# Antibody variants against a cupin domain-containing protein

The target is a cupin domain-containing protein from Betaproteobacteria.

Target sequence: MVEPHAPIPATFEDFERQALAKGYEQALVRTWAPQQIVQQHRHDFHASALVVAGEMWLTQSGTTRHLVPGDTFELDRSEPHEERYGPDGATYWVARRTSAA

Starting antibody Fv, numbered sequentially along its heavy (H:) and light (L:) chains: VH: QVQLQQSGPRLVRPSQTLSLTCAISGDSKSFDPHDLNWIRQSPSRGLEWLGYTFPDVPSLNDYAVSVKSRITVNPDTSRNQFTLQLNSVTPEDTALYYCARVDKYGVLKYWGQGTLVTVSS VL: QSALTQPASVSGSPGQSITISCTGTSSDIGVFNFFSWYQQHPDKAPKVLLYYGNLRASGVSSRFSGSKSGNTASLTISGLQAEDQADYHCSSYAGAPLNVFGGGTKLTVL

Folding the sequences together gives this model.
Amino acid sequence: MVEPHAPIPATFEDFERQALAKGYEQALVRTWAPQQIVQQHRHDFHASALVVAGEMWLTQSGTTRHLVPGDTFELDRSEPHEERYGPDGATYWVARRTSAA
Amino acid sequence: QVQLQQSGPRLVRPSQTLSLTCAISGDSKSFDPHDLNWIRQSPSRGLEWLGYTFPDVPSLNDYAVSVKSRITVNPDTSRNQFTLQLNSVTPEDTALYYCARVDKYGVLKYWGQGTLVTVSS
Amino acid sequence: QSALTQPASVSGSPGQSITISCTGTSSDIGVFNFFSWYQQHPDKAPKVLLYYGNLRASGVSSRFSGSKSGNTASLTISGLQAEDQADYHCSSYAGAPLNVFGGGTKLTVL
Repeated sequence: MVEPHAPIPATFEDFERQALAKGYEQALVRTWAPQQIVQQHRHDFHASALVVAGEMWLTQSGTTRHLVPGDTFELDRSEPHEERYGPDGATYWVARRTSAA
Repeated sequence: QVQLQQSGPRLVRPSQTLSLTCAISGDSKSFDPHDLNWIRQSPSRGLEWLGYTFPDVPSLNDYAVSVKSRITVNPDTSRNQFTLQLNSVTPEDTALYYCARVDKYGVLKYWGQGTLVTVSS
Repeated sequence: QSALTQPASVSGSPGQSITISCTGTSSDIGVFNFFSWYQQHPDKAPKVLLYYGNLRASGVSSRFSGSKSGNTASLTISGLQAEDQADYHCSSYAGAPLNVFGGGTKLTVL
């Protein structure tokens, strides 16, 4: 029941505080342009994100998810993924770490 | 405190390659604040974004259309440095060159001191 | 050239309020708040004043405020001071990773 005690953060600063307390190394705001496509790629960090504006489609492990404000996603280190952004783009808050969970 | 220190020549001959280096110090986490941008400023064009290095996804590096055929940005992560190369320069490339890095909000907060580069014979 | 249009110059007297405009497209300013304002004194790099339309960067006086109407952003400086004499640049980062700058506005404090 740990999730029910950790409310969805209302501000980026609350998101950042919660992420650092969980052992993430950094948190940041990412904005993406309307209709932007980010071809399949990977990165050398674990990422945990909360969508806060707009909408996006994330493809990971052969499955595409449509993500709207309030939705979350996680990407393991070196996990292949690709992204597409909606007609108004999207913004998400993302926490990153290189360390094991 | 994040600081950006620029170095490179101040005079370049036409047709040569302009090469500038930006060294990053302070909070040295490789991801934070993410993008290194090159921006130049001239009286006739004001501030002009030239391109960026996207350190966590290098395949997404991109450049302004006006210079795309002539520009590269090369990271040297072992020295925490980035180098701008602009090939085949002309006098129209005379400008004050800045490197700049976004903060965690994606805003260009950290700027180098600027390097005035003159392209002339 | 710049996609964002700013007046070339504005002027005001100490203590007055002035406003600098920046007009772009709906995607630059109208639909999103991904735009920012920079102050630049002579021989210095630009310094971010406002981002996300109207949020002040750390250490920026509350005399600086931002707003928009349609596709036009506005920077308002109240209680004008001599040190406010500088160039002011608007920028849109709605097309991230690309940044688009306005042509800049020279503020003269008389």

All structures and changes in binding described here come from computation, not from measurement.

Trial 1. Problem: What happens with P to S at position H:33 in CDR-H1 and S to V at position H:59 in CDR-H2? Solution: The pair is predicted to strengthen binding. Neither original residue keeps a steady contact, whereas H:S33 hydrogen-bonds to target Q26 and H:V59 rests against target H41. L:V31 also picks up target D88. Serine supplies a hydroxyl that proline lacks and valine adds nonpolar surface, so either could contribute. Both mutations are kept, and this variant becomes the current lead.

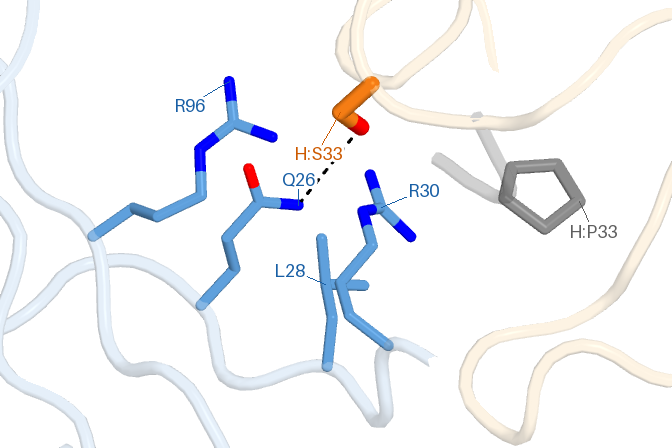
P to S at position H:33, with the old binder overlaid on the new pose, the old side chain gray, the new one orange, and target Q26, L28, R30 and R96 blue. The close-ups each come from a single predicted structure, whose polar contacts are dashed; the text goes by what most predictions agree on, which may be fewer bonds.

Trial 2. Problem: How does the design respond to Y to F at position H:105 in CDR-H3 and Y to N at position L:52 in CDR-L2? Solution: It is predicted to bind far worse. In the current lead, H:Y105 lies against target F12 and hydrogen-bonds to target E13, while L:Y52 touches target V29. Phenylalanine lacks the hydroxyl and asparagine lacks the ring. Either loss could matter, but the variant cannot be placed reliably on the target.

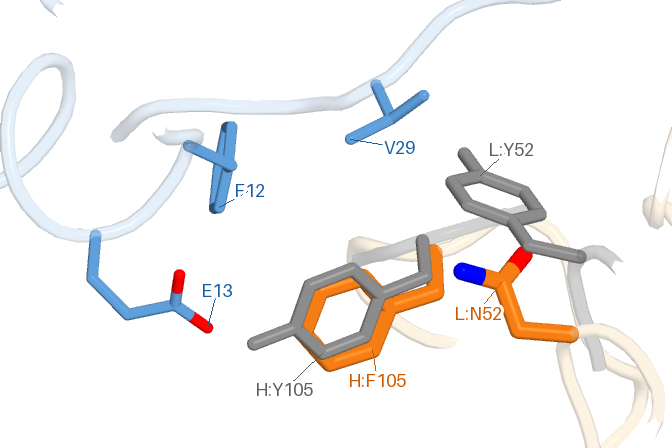
Y to F at position H:105 and Y to N at position L:52, with target F12, E13 and V29.

Trial 3. Problem: What about K to R at position H:104 and Y to I at position H:105, both in CDR-H3? Solution: The predicted effect is strongly negative. H:K104 normally contacts target F12, forms a salt bridge with target E16 and pairs its backbone with that of target V29. Arginine keeps the charge in a different shape, while isoleucine gives up the neighboring tyrosine's ring and hydroxyl. With no trustworthy model of the complex, the surviving contacts are unknown.

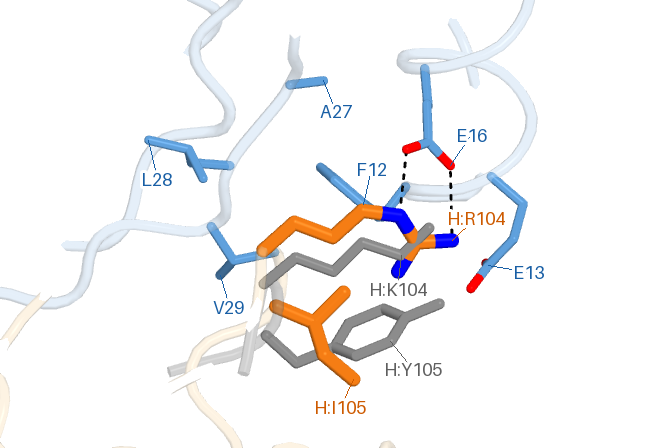
K to R at position H:104 and Y to I at position H:105, near target F12, E13, E16 and V29.

Trial 4. Problem: What follows from D to T at position H:56 in CDR-H2 and A to W at position L:94 in CDR-L3? Solution: These mutations are expected to hurt. H:D56 has a salt bridge with target R96 and leans on target F45, but threonine only grazes target R42 and F45. Where alanine brushes target P34, L:W94 covers target T31, D88, G89 and A90. That added surface apparently cannot offset the missing salt bridge and other losses, including the bond from H:S33 to target Q26.

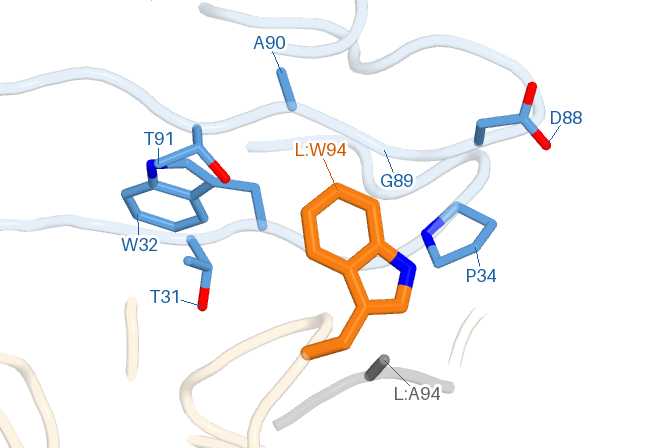
A to W at position L:94, with the old binder overlaid on the new pose, beside target T31, P34, D88, G89 and A90.

Trial 5. Problem: How do Y to W at position H:52 in CDR-H2 and S to T at position L:27 in CDR-L1 fare? Solution: The variant underperforms the current lead in silico. Neither aromatic residue at H:52 holds a steady target contact. L:S27 sits against target P34, whereas threonine just skims target D88. L:V31 loses its contact with that aspartate, and the salt bridge from H:D56 to target R96 disappears, so the cost may be partly indirect.

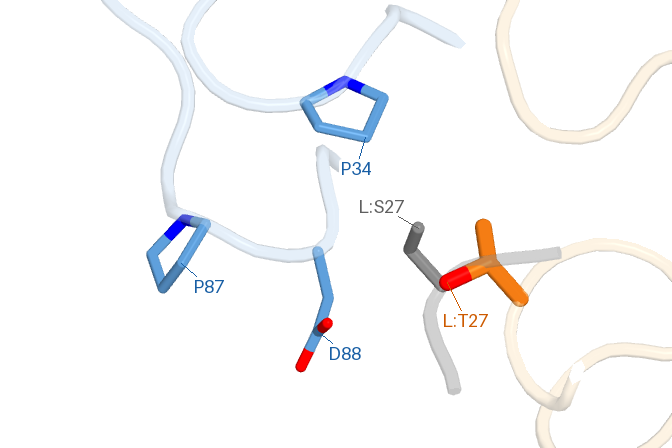
S to T at position L:27, with target P34, P87 and D88.

Trial 6. Problem: What is the effect of Y to K at position L:52 in CDR-L2 with L to V at position L:98 in CDR-L3? Solution: The combination is predicted to weaken binding greatly. The original side chains meet target V29 and A33, respectively, both nonpolar. A charged lysine may suit that surface poorly, and the shorter valine may not reach it. No dependable pose emerges to check either idea.

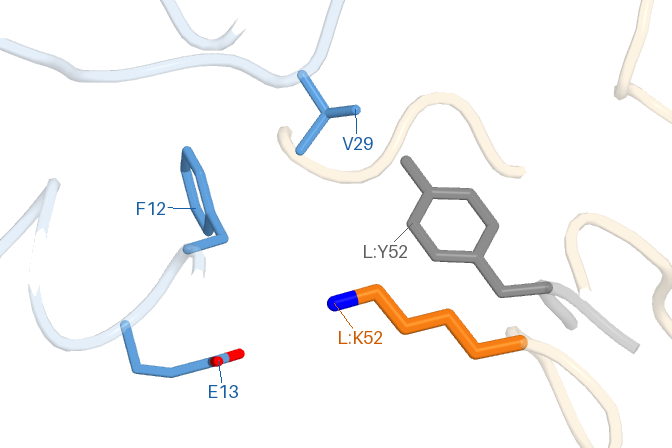
Y to K at position L:52, with target F12, E13 and V29.

Trial 7. Problem: What do Y to W at position H:105 in CDR-H3 and L to H at position L:98 in CDR-L3 do? Solution: They are expected to hurt badly, and the binder's placement becomes uncertain. Tryptophan is bulkier than the tyrosine beside target F12 and has no hydroxyl for target E13. Histidine puts a polar ring where leucine meets target A33. Either mismatch could be responsible.

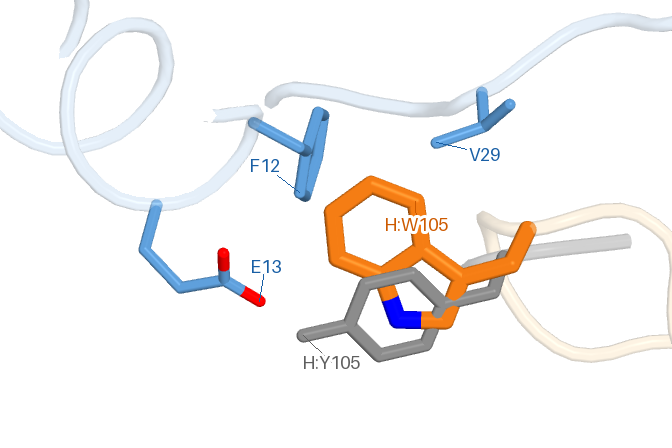
Y to W at position H:105, with the variant overlaid on the earlier design's pose, beside target F12, E13 and V29.

Trial 8. Problem: What happens in CDR-H1 with S to W at position H:33 and H to Y at position H:34? Solution: The design is predicted to bind far better. H:W33 trades serine's hydrogen bond for broad contact with target E25, Q26, F45, R96, R97 and T98, plus a backbone hydrogen bond to R96. H:Y34 keeps histidine's contact with target L28 and takes over the bond to target Q26. H:Y105 also gains target V29. More packing with a partner retained for target Q26 may explain the gain, and both mutations enter the current lead.

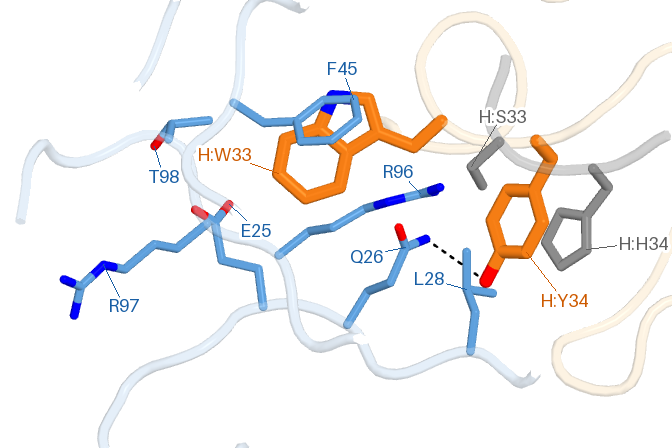
S to W at position H:33 and H to Y at position H:34, among target E25, Q26, L28, F45, R96, R97 and T98.

Trial 9. Problem: How about Y to H at position H:105 in CDR-H3 and Y to L at position L:93 in CDR-L3? Solution: In silico, this pair underperforms by a wide margin. H:H105 still touches target F12 but loses target V29 and the hydrogen bond to target E13. L:L93 turns a glancing contact with target T31 into a fuller one, and L:S27 gains a hydrogen bond to target D88. The losses at H:105 look like the probable cause, although the mutations are not tested separately.

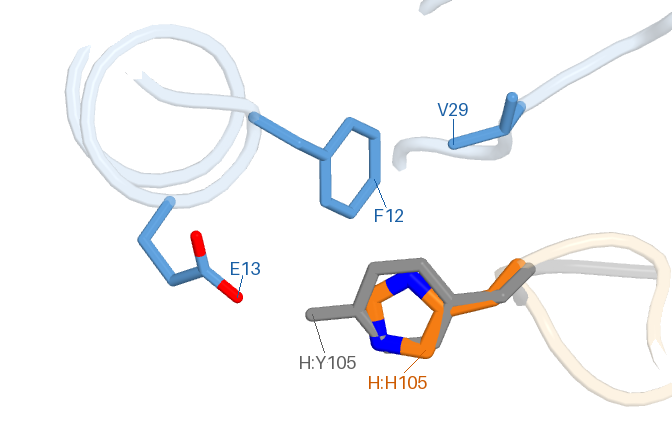
Y to H at position H:105, with target F12, E13 and V29.

Trial 10. Problem: What does W to T at position H:33 in CDR-H1 do alone? Solution: Its predicted effect is positive. Threonine gives up much of tryptophan's reach but nestles against target Q26 and L28, hydrogen-bonds to Q26 in place of H:Y34, and makes a backbone hydrogen bond to target R30. H:D56 gains a backbone hydrogen bond to target H43, and H:V57 reaches target V38. A compact polar residue may let both loops settle more favorably. H:T33 is carried into the current lead.

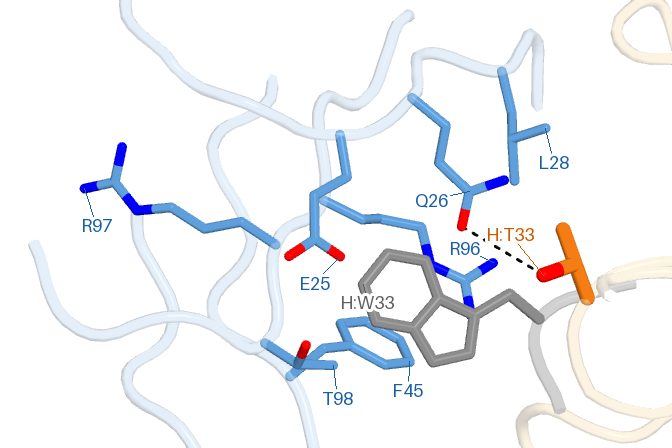
W to T at position H:33, with target E25, Q26, L28, F45, R96, R97 and T98.

Trial 11. Problem: What comes of G to A at position H:106 in CDR-H3 and V to G at position L:31 in CDR-L1? Solution: Binding is predicted to weaken sharply. Alanine presses on target V29, which glycine hardly reaches, while L:G31 loses valine's contact with target D88. The binder shifts, breaking the backbone bond from H:T33 to target R30 and pulling H:F54 off target R30 and W32. The added methyl might act as a wedge, or the missing valine might remove a support.

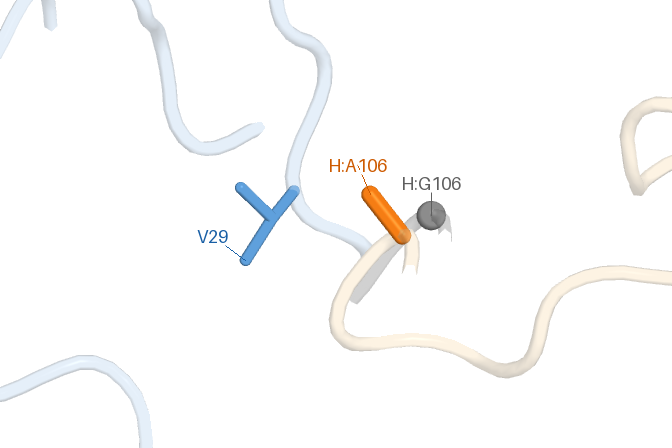
G to A at position H:106, beside target V29.

Trial 12. Problem: How do D to E at position H:56 in CDR-H2 and G to Y at position L:95 in CDR-L3 compare with the current lead? Solution: The variant is predicted to bind much worse, and its pose is unresolved. H:D56 forms salt bridges with target R30 and R96 alongside its contacts with target H43 and F45. L:G95 bonds backbone to backbone with target T31. Glutamate's extra length could misplace the charge, or tyrosine could crowd the close backbone pairing.

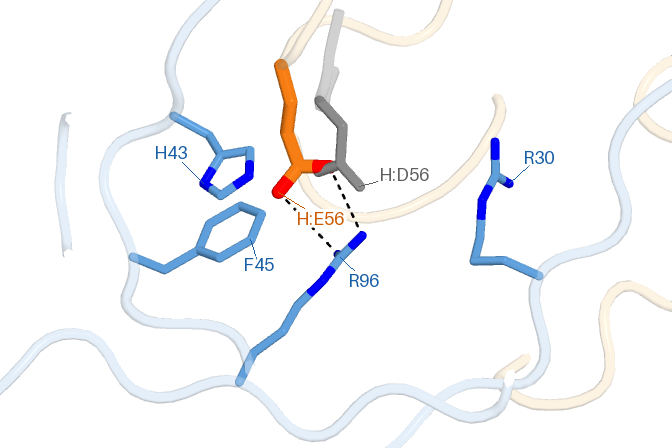
D to E at position H:56, with target R30, H43, F45 and R96.

Trial 13. Problem: What results from F to L at position H:54 in CDR-H2 and A to P at position L:96 in CDR-L3? Solution: The predicted effect is roughly neutral, and the current lead stays. Phenylalanine lies against target R30 and W32, while leucine merely brushes R30. Proline, which has no backbone NH, loses alanine's backbone bond to target Q36. Elsewhere, H:D56 loses its bonds to target R30 and H43, H:T33 moves its backbone bond to target R96, and H:V57 gains target H43 and F45. These changes may cancel out.

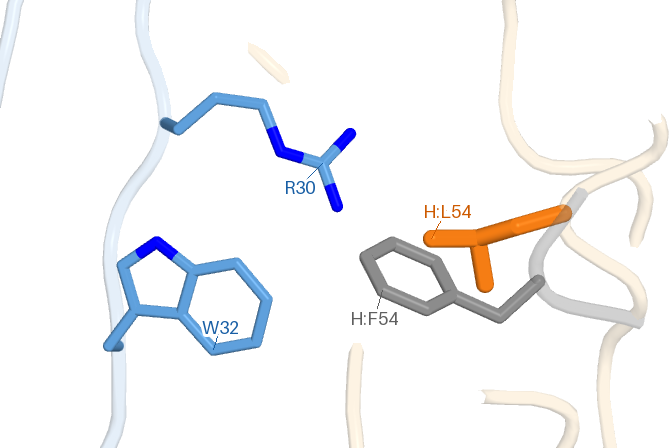
F to L at position H:54, with target R30 and W32.

Trial 14. Problem: What does Y to M at position H:105 in CDR-H3 do alone? Solution: It is expected to hurt severely. Methionine preserves the packing against target F12 and V29, and H:K104 adds target L28, but the hydrogen bond to target E13 is gone. This isolated mutation suggests that nonpolar contact is not enough here. Tyrosine's rigid ring and precisely placed hydroxyl probably matter, which fits the variants carrying F, I, W and H.

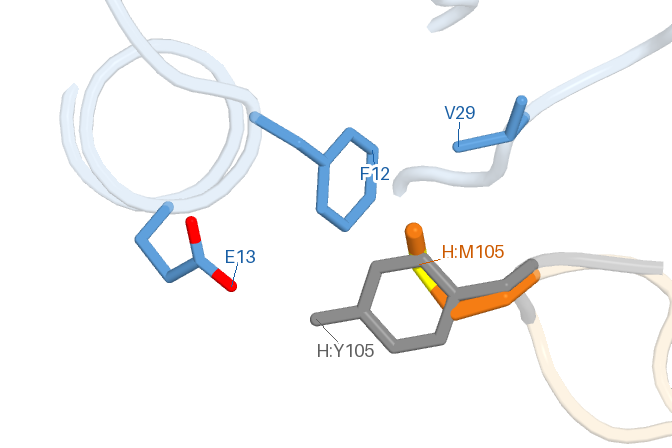
Y to M at position H:105, with target F12, E13 and V29.

Trial 15. Problem: What happens with V to A at position H:57 in CDR-H2 and F to E at position L:34 in CDR-L1? Solution: The design is predicted to bind far worse. In the current lead, H:V57 contacts target V38 and H41, and L:F34 covers target T31. Alanine offers less surface, and glutamate may bury an unpaired charge. Both explanations are tentative because the complex cannot be modelled with confidence.

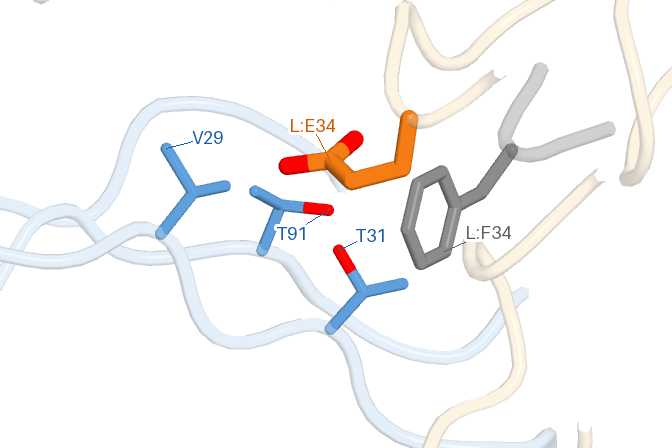
F to E at position L:34, with target V29, T31 and T91.

The best design overall is the variant from trial 10, which is predicted to bind far better than the start. It carries P to T at position H:33, H to Y at position H:34 and S to V at position H:59.

Final sequence: VH: QVQLQQSGPRLVRPSQTLSLTCAISGDSKSFDTYDLNWIRQSPSRGLEWLGYTFPDVPVLNDYAVSVKSRITVNPDTSRNQFTLQLNSVTPEDTALYYCARVDKYGVLKYWGQGTLVTVSS VL: QSALTQPASVSGSPGQSITISCTGTSSDIGVFNFFSWYQQHPDKAPKVLLYYGNLRASGVSSRFSGSKSGNTASLTISGLQAEDQADYHCSSYAGAPLNVFGGGTKLTVL

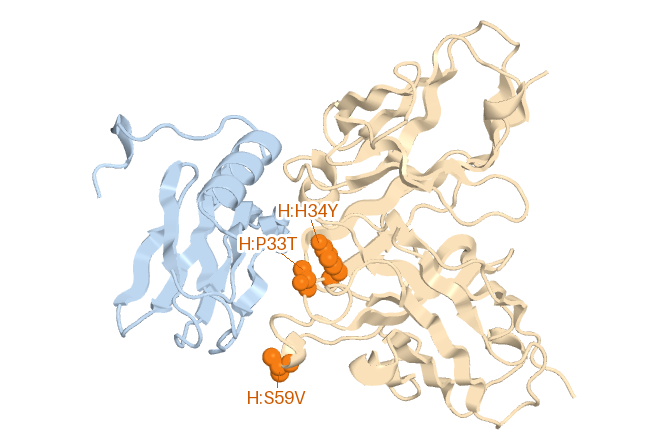
The final complex, with the target pale blue, the binder pale orange and the side chains that differ from the start shown as orange spheres.

So what does this target want from a binder? The predictions favor tyrosine at H:105, with its ring against target F12 and V29 and its hydroxyl at target E13, next to a lysine at H:104 that pairs with target E16. In CDR-H1 they favor a hydrogen-bond partner for target Q26 and packing on target L28. With tyrosine at H:34, compact threonine at H:33 outperforms tryptophan in silico despite its smaller footprint.

In CDR-H2, the favored design places aspartate at H:56 against target R30 and R96, while nonpolar H:F54, H:V57 and H:L60 cover target W32, V38 and H41. Its light chain sets aromatic L:F32, L:F34 and L:Y52 around target V29 and T31, and the backbone from L:94 to L:96 bonds to target T31, A33 and Q36.

The clearest thing to avoid is replacing H:Y105. Less firmly, since the evidence comes from paired mutations, the predictions disfavor neutralizing or lengthening H:D56, putting charges at L:34 or L:52, trimming nonpolar contacts, and enlarging the glycines at H:106 and L:95.